The target is a PIN domain-containing protein.

Target sequence: MKGPAARSLVLDSQALSLLLRNDRQMITRIEAARRVGVPVLVSALTVVEAVYGKTDTARLHWLLSRLQVQDVTQADSLTAVRLLSDAGGLHGHKYAIDALVAAMALRSPAPVLVLTSDRDDWSKLCGDRVQIKDV

Starting binder: MSFEEKLEKLLDLMSEENLYQFLEYAFFDQDARLNPDDFVEILLDYFTKGMDSFDEALEIYLEWKRENQ

The predicted pose of the binder on its target:
Amino acid sequence: MKGPAARSLVLDSQALSLLLRNDRQMITRIEAARRVGVPVLVSALTVVEAVYGKTDTARLHWLLSRLQVQDVTQADSLTAVRLLSDAGGLHGHKYAIDALVAAMALRSPAPVLVLTSDRDDWSKLCGDRVQIKDV
Amino acid sequence: MSFEEKLEKLLDLMSEENLYQFLEYAFFDQDARLNPDDFVEILLDYFTKGMDSFDEALEIYLEWKRENQ
Repeated sequence: MKGPAARSLVLDSQALSLLLRNDRQMITRIEAARRVGVPVLVSALTVVEAVYGKTDTARLHWLLSRLQVQDVTQADSLTAVRLLSDAGGLHGHKYAIDALVAAMALRSPAPVLVLTSDRDDWSKLCGDRVQIKDV
Repeated sequence: MSFEEKLEKLLDLMSEENLYQFLEYAFFDQDARLNPDDFVEILLDYFTKGMDSFDEALEIYLEWKRENQ
């Protein structure tokens, strides 16, 4: 049985790191999404978080041209503050990036599928408002 | 042919319906991981023969996977 179609795919830093390392399962997934017109979204914050000193600049630019990199907005900041408060007062200095990325995901066309290795954090911030694929 | 070239050719052979089925399987398969090289190779061989059933192609891959794990 097929699951519901996602209208937006969101990558966190671990998912983006897999693409930067040429993980073939992630490449297969992302290319399939492109062919059917499902946007693959990544926060500008996620780009900063996922890149490390070994990352090839040409590879990075190539990947970003295939993704929809999203700006961080003031509205995202306000949503992130609310998410942290609602999640039992998570500390902003530890969870600020996660909350801002979650805010971007929540303003994306639903249903949203998030590809992440941090299911617990996404569940705390978003609950059932996003679907999660463990990567 | 490189993995990326095989993947591109496979996706070029698929109908819009096949592409949605492919996407749904690639993201929502509960058995965790594709074997991406073998997945693409087996499906490419199937679709290159002019057949058009994603379910049939997938079953060939799943039979291979069961026998080779």

All structures and binding outcomes here are computational predictions, and none has been measured.

## Design 1: L7Y

Re: L7Y in the binder's first helix, the prediction was far looser binding than for the starting design, which remained the reference. Binder L7 had rested against target I27, T28 and E31, whereas the tyrosine variant could not be placed reliably on the target. The larger, polar-tipped ring probably did not fit the space that leucine filled.

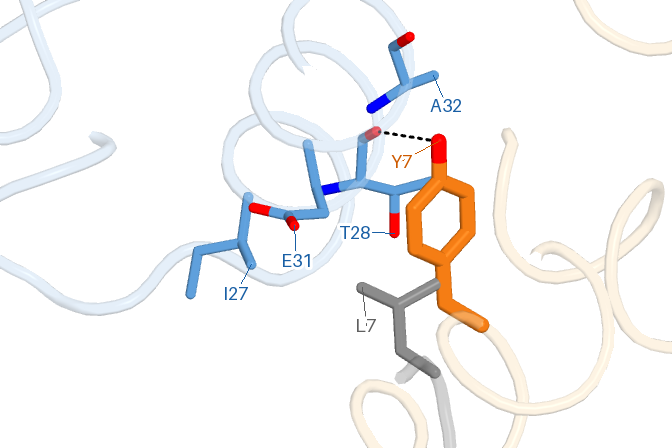
L7Y near target I27, T28, E31 and A32, with the old side chain in gray, the new one in orange and target residues in blue. The close-ups each come from a single predicted structure, whose polar contacts are dashed; a bond that most other predictions lack is treated as absent in the text.

## Design 2: F27V

F27V versus the reference gave a large predicted advantage to the variant. In helix 2, binder F27 had touched target L9, R29, L113 and L115, with a backbone hydrogen bond to target K133. Valine kept only target L9 and R29, but binder L23 now reached target V36, binder Q30 hydrogen-bonded to the backbone of target I132, and the backbone of binder A32 bonded to target K133. A smaller hydrophobic side chain may have let this region settle more comfortably. This design became the reference.

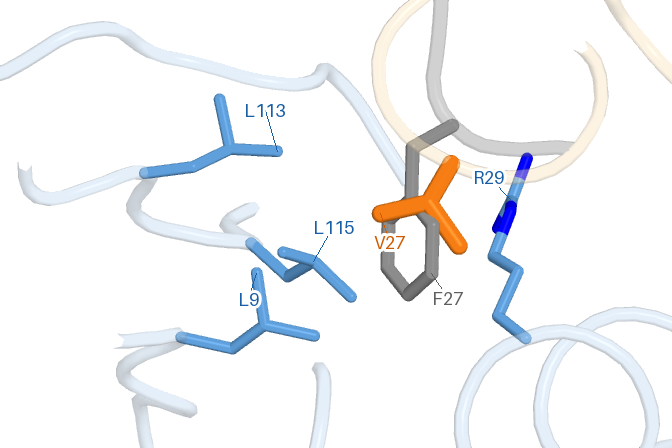
F27V beside target L9, R29, L113 and L115.

## Design 3: A57F

Once A57F was made, predicted recognition of the target deteriorated sharply. This helix 4 position had no lasting contact with the target before or after. Elsewhere, binder D37 gained contact with target R24, but contacts with target T28, V36 and K133 were lost. The effect was presumably indirect, perhaps from the ring disturbing the binder's own fold.

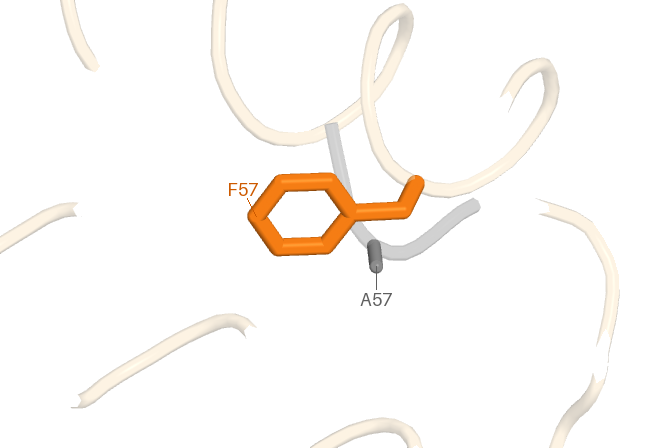
A57F, with no target residue near enough to be shown.

## Design 4: A32G

With A32G in a binder loop, the modelled complex seemed more loosely bound. The alanine's backbone hydrogen bond to target K133 disappeared, as did the links from binder Q30 to target I132 and binder V27 to target L9. Glycine allows more backbone freedom, which may have unsettled the loop.

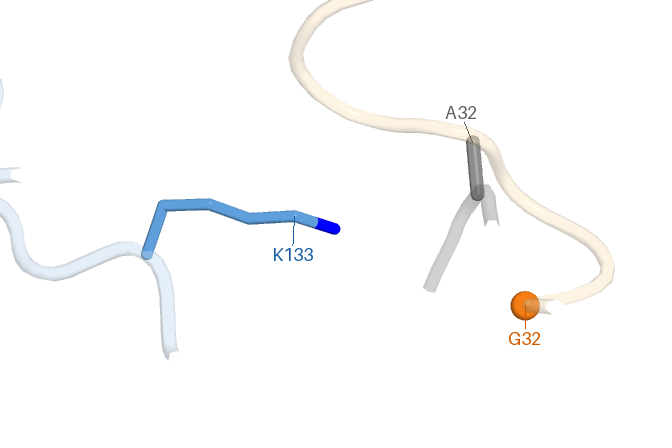
Binder swap A32G beside target K133.

## Design 5: L11Y

As for L11Y in helix 1, it was predicted to bind much like the reference and was not kept. Leucine had lain against target E31 and R35. Tyrosine retained both, reached target A32, and traded a backbone hydrogen bond with target R35 for a bond to the backbone of target T28. The site apparently had room for a ring without rewarding it.

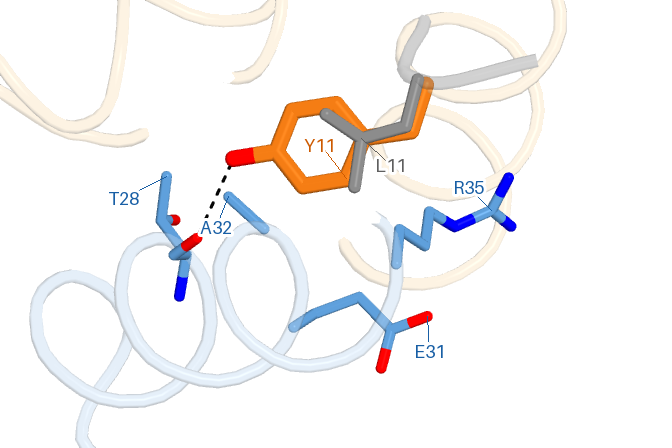
L11Y among target T28, E31, A32 and R35.

## Design 6: L11P/E24A/F28D

L11P/E24A/F28D against the reference came out heavily in the reference's favor for predicted binding. No trustworthy bound arrangement emerged. Previously, binder L11 had met target E31 and R35, binder E24 had grazed target P4 and A5, and binder F28 had covered target P4, A5, A6, L9 and L113. Proline could have distorted helix 1, and aspartate on helix 2 would suit that nonpolar patch poorly, but no single swap could be blamed.

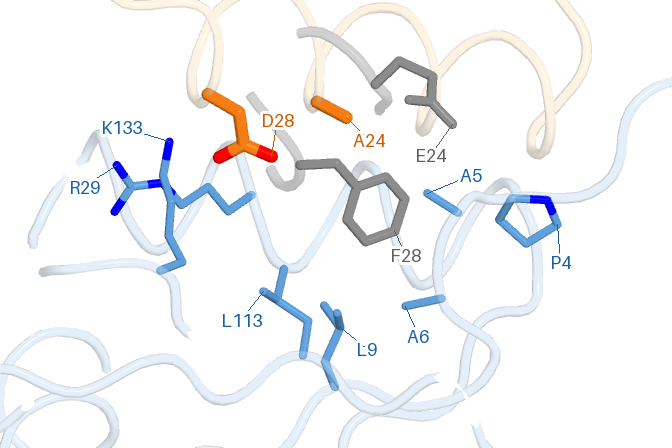
F28D and E24A laid onto the earlier design's pose, near target P4, A5, A6, L9 and L113.

## Design 7: A26G

After A26G in helix 2, recognition of the target was expected to be far poorer. The position kept its backbone hydrogen bond to target R29, while binder L34 lost target T28 and binder D37 gained target R24. These shifts hardly explained the drop, though glycine's tendency to destabilize helices might.

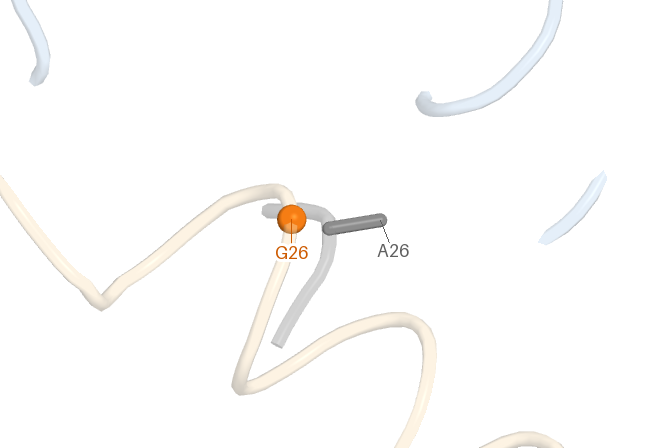
A26G, with no target residue close enough to be drawn.

## Design 8: L23F

With L23F in helix 2, the complex looked more tightly bound in the model. Leucine had contacted target A32, A33 and V36, and phenylalanine extended that to target P4 and V38. Fuller coverage of this nonpolar surface plausibly outweighed the losses, which included backbone hydrogen bonds to target R29 and K133. L23F joined F27V in the reference.

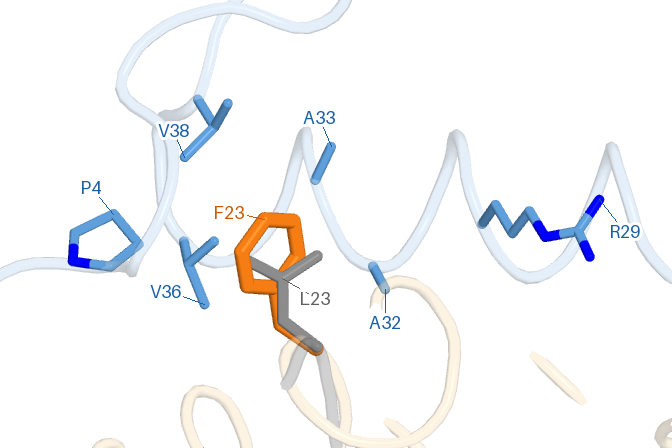
L23F against target P4, A32, A33, V36 and V38.

## Design 9: L11K

Re: L11K, the computed result was much looser binding. Lysine preserved leucine's contacts with target E31 and R35 and even formed a salt bridge with that glutamate. However, binder L7 lost target I27 and T28, and binder E4 also lost target I27. The charge pair seemed to come at the expense of how helix 1 was seated.

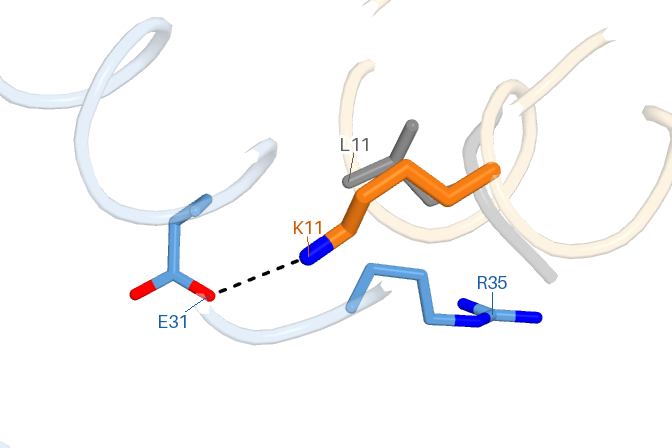
L11K beside target E31 and R35.

## Design 10: E24K

E24K versus the reference was a tie in predicted binding, so E24 stayed. This helix 2 glutamate had hydrogen-bonded to the backbone of target A5, while lysine found no regular partner. Binder Y20 meanwhile left target V36 and bonded to the backbone of target G3. Tolerance of a charge reversal suggested that position 24 contributed little.

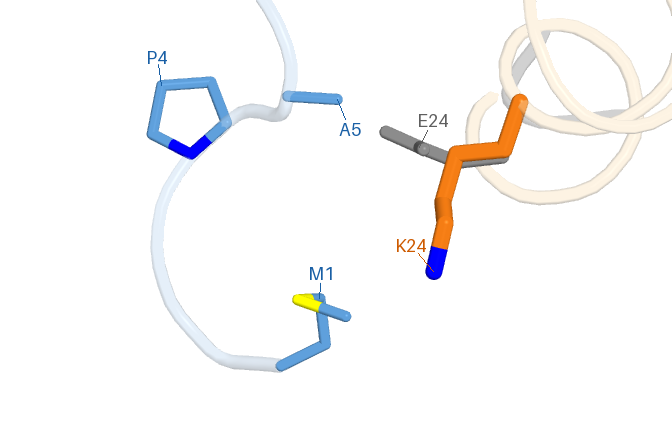
E24K near target M1, P4 and A5.

## Design 11: L7F/V27I/F28R

When L7F/V27I/F28R was introduced, predicted recognition fell steeply. Binder F7 lacked leucine's contact with target I27, while the new isoleucine kept target R29 and added target L113. Binder R28 replaced the ring's contacts on target A5, A6 and L113 with hydrogen bonds to target Q131 and the backbone of target P4. Lost nonpolar contact was a plausible cause, although the swaps were not tested separately.

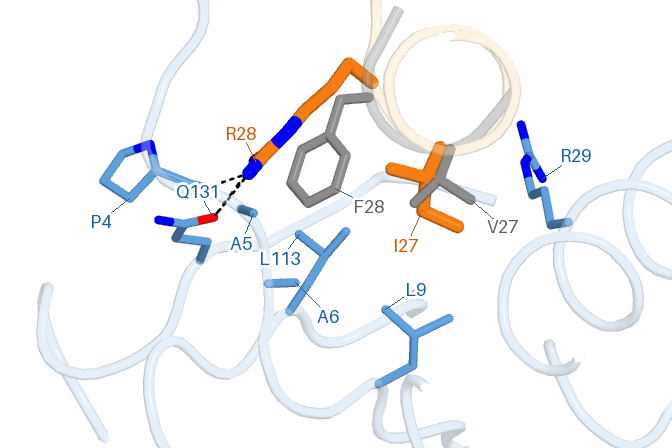
F28R and V27I near target P4, A5, A6, R29, L113 and Q131.

## Design 12: L7F/E8R/L11D

With L7F/E8R/L11D, all in helix 1, the modelled complex seemed far more loosely bound. Binder F7 met target E31 and R35, abandoning leucine's hold on target I27 and T28. Binder R8, like the glutamate before it, only brushed target R35. Binder D11 lost target E31 and formed a salt bridge to target R35, while binder D12 lost its own. Hydrophobic contact appeared to have been given up for a merely relocated charge pair, with each swap's share unknown.

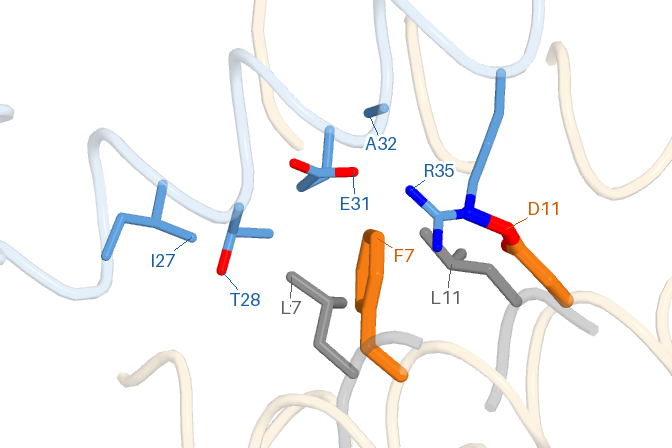
L7F and L11D along target I27, T28, E31, A32 and R35.

## Design 13: P36I

As for P36I in helix 3, binding was predicted to match the reference, and proline stayed. Isoleucine retained proline's contacts with target R24 and Q25 and added target T28, while binder L34 lost target Q25. The gain and loss may have cancelled.

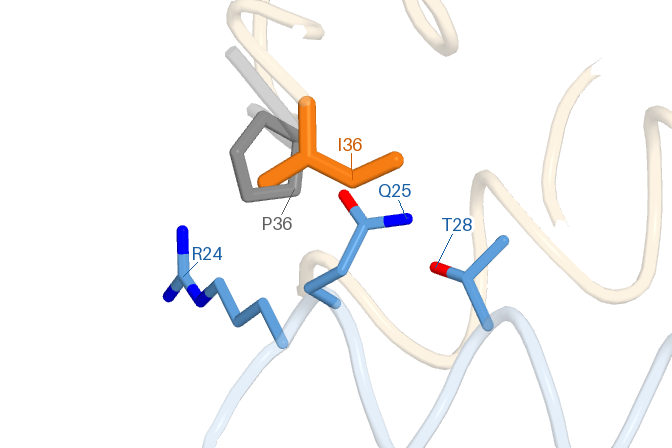
P36I beside target R24, Q25 and T28.

## Design 14: V27F

V27F against the reference left the predicted advantage with the reference. Valine had touched only target R29. The restored ring also reached target L9, L113 and L115, and backbone hydrogen bonds to target Q25, R29 and K133 returned across the binder. As in design 2, the better-connected residue fared worse, possibly because its bulk imposed strain that the contacts did not reveal.

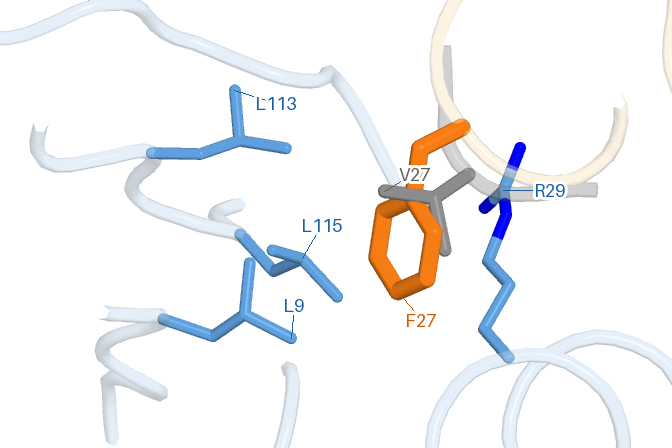
V27F among target L9, R29, L113 and L115.

## Design 15: F23Y

After F23Y, recognition of the target was expected to continue essentially unaltered, and F23 was retained. Tyrosine covered the same target P4, A32, A33, V36 and V38 and added a hydrogen bond to the backbone of target A6. The ring probably did the work, with the new bond only repaying the cost of taking the hydroxyl out of water.

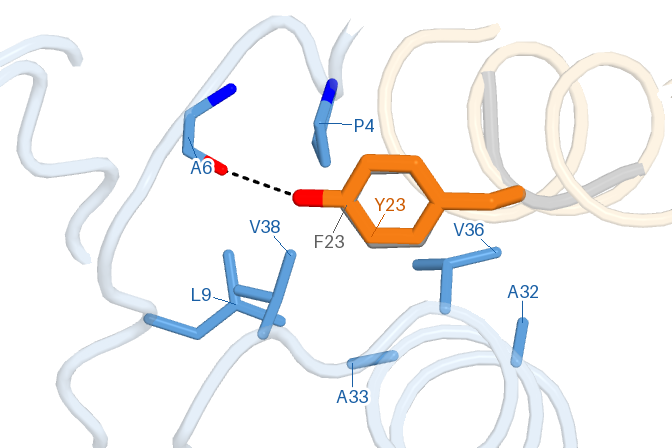
F23Y near target P4, A6, A32, A33, V36 and V38.

## Design 16: F28Y

With F28Y, the computed complex seemed about as tightly bound, leaving the reference unchanged. Tyrosine kept target A6 and L113, gave up target A5, and both touched and hydrogen-bonded to target Q131. Either aromatic ring appeared adequate for this patch.

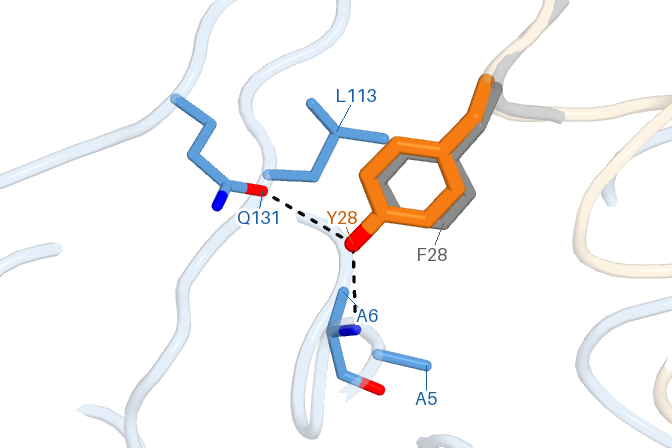
F28Y against target A5, A6, L113 and Q131.

## Design 17: F3D

Re: F3D near the start of helix 1, the binder was predicted to hold the target more loosely. Phenylalanine had leaned on target R24 and I27, whereas aspartate only skimmed the arginine. Binder E4 left target I27 for a salt bridge with target R24, which apparently could not replace the ring's nonpolar contact.

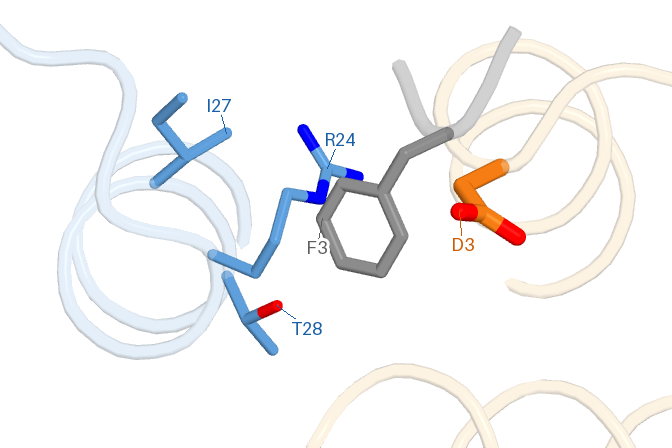
F3D near target R24, I27 and T28.

## Design 18: E8F/L19A/A26V

E8F/L19A/A26V versus the reference gave the predicted advantage to the variant. In helix 1, binder E8 had scarcely reached target R35, but F8 lay against target E31 and W62. In helix 2, binder A19 kept leucine's contact with target R35. Binder V26 turned alanine's glancing approach to target T28 and R29 into firm contact, with a backbone hydrogen bond to the latter.

Binder E4 also gained a salt bridge to target R59, and binder M14 gained a backbone hydrogen bond to target R35 as binder D12 lost its salt bridge there. Added hydrophobic coverage may have helped, but no swap could be credited alone. All three entered the reference.

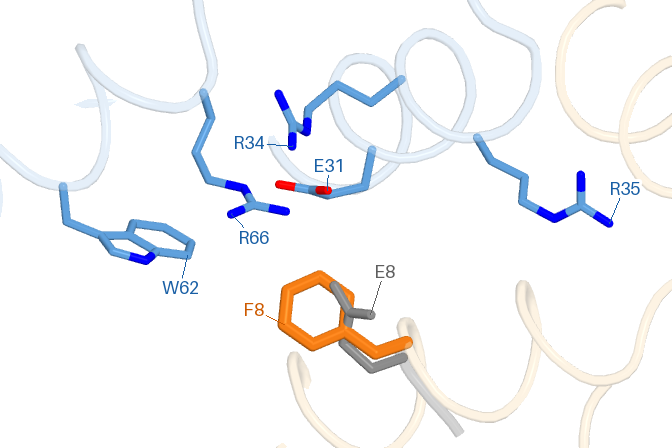
E8F near target E31, R34, R35, W62 and R66.

## Design 19: V26T

Once V26T was made, predicted recognition stayed about level, so valine remained. Threonine kept target T28 but lost both the contact and the backbone hydrogen bond with target R29. Its similar branched shape may have been enough, and that bond seemed dispensable.

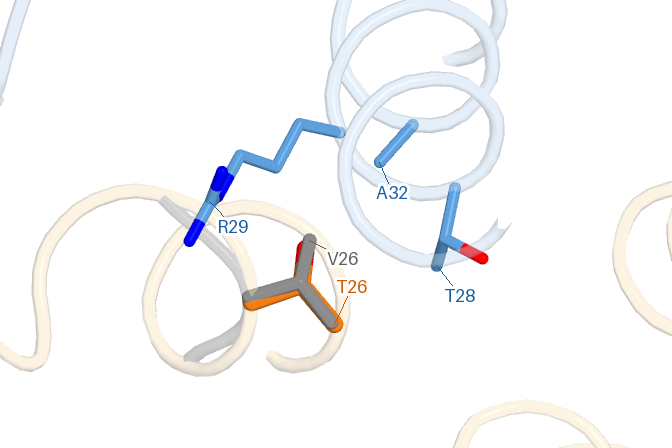
V26T beside target T28, R29 and A32.

## The overall best and what the target wants

Design 18 was the best overall. It carried E8F/L19A/L23F/A26V/F27V and was predicted to bind far better than the start, with a confidently modelled interface.

Final binder: MSFEEKLFKLLDLMSEENAYQFFEYVVFDQDARLNPDDFVEILLDYFTKGMDSFDEALEIYLEWKRENQ

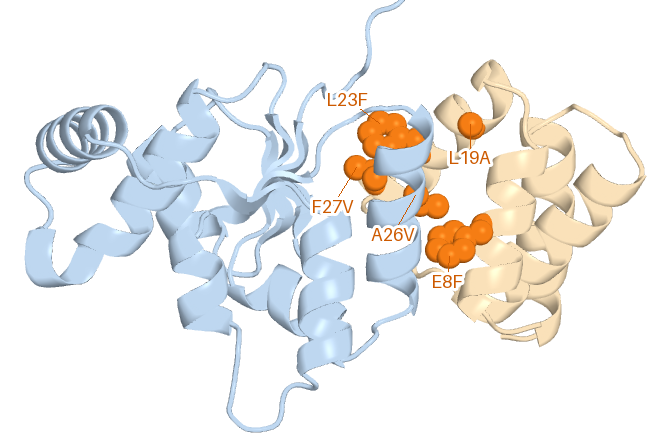
The whole final complex, with the target in pale blue, the binder in pale orange and side chains that differ from the start as orange spheres.

The predictions favored hydrophobic side chains on binder helices 1 and 2, even where they faced charged target residues, whose long side chains offer nonpolar surface too. On helix 1, that meant F3 against target R24 and I27, leucine at 7 against target I27, T28 and E31, and leucine or tyrosine at 11 against target E31 and R35. Binder F8 near target W62 had support only as part of a combination.

On helix 2, they favored phenylalanine or tyrosine at 23, over target A32, A33, V36 and V38, and at 28, over target A6 and L113. Between those rings, compact side chains did best: valine or threonine at 26 and valine at 27. Binder positions 24 and 36 tolerated the single swaps tried.

The predictions argued against tyrosine at binder position 7, phenylalanine at 27 or 57, glycine at 26 or 32, aspartate at 3 and lysine at 11. Combinations placing a charge at 28, or proline or aspartate at 11, also fared poorly. An extra hydrogen bond or salt bridge was no guarantee of tighter predicted binding, least of all when hydrophobic contact was lost along the way.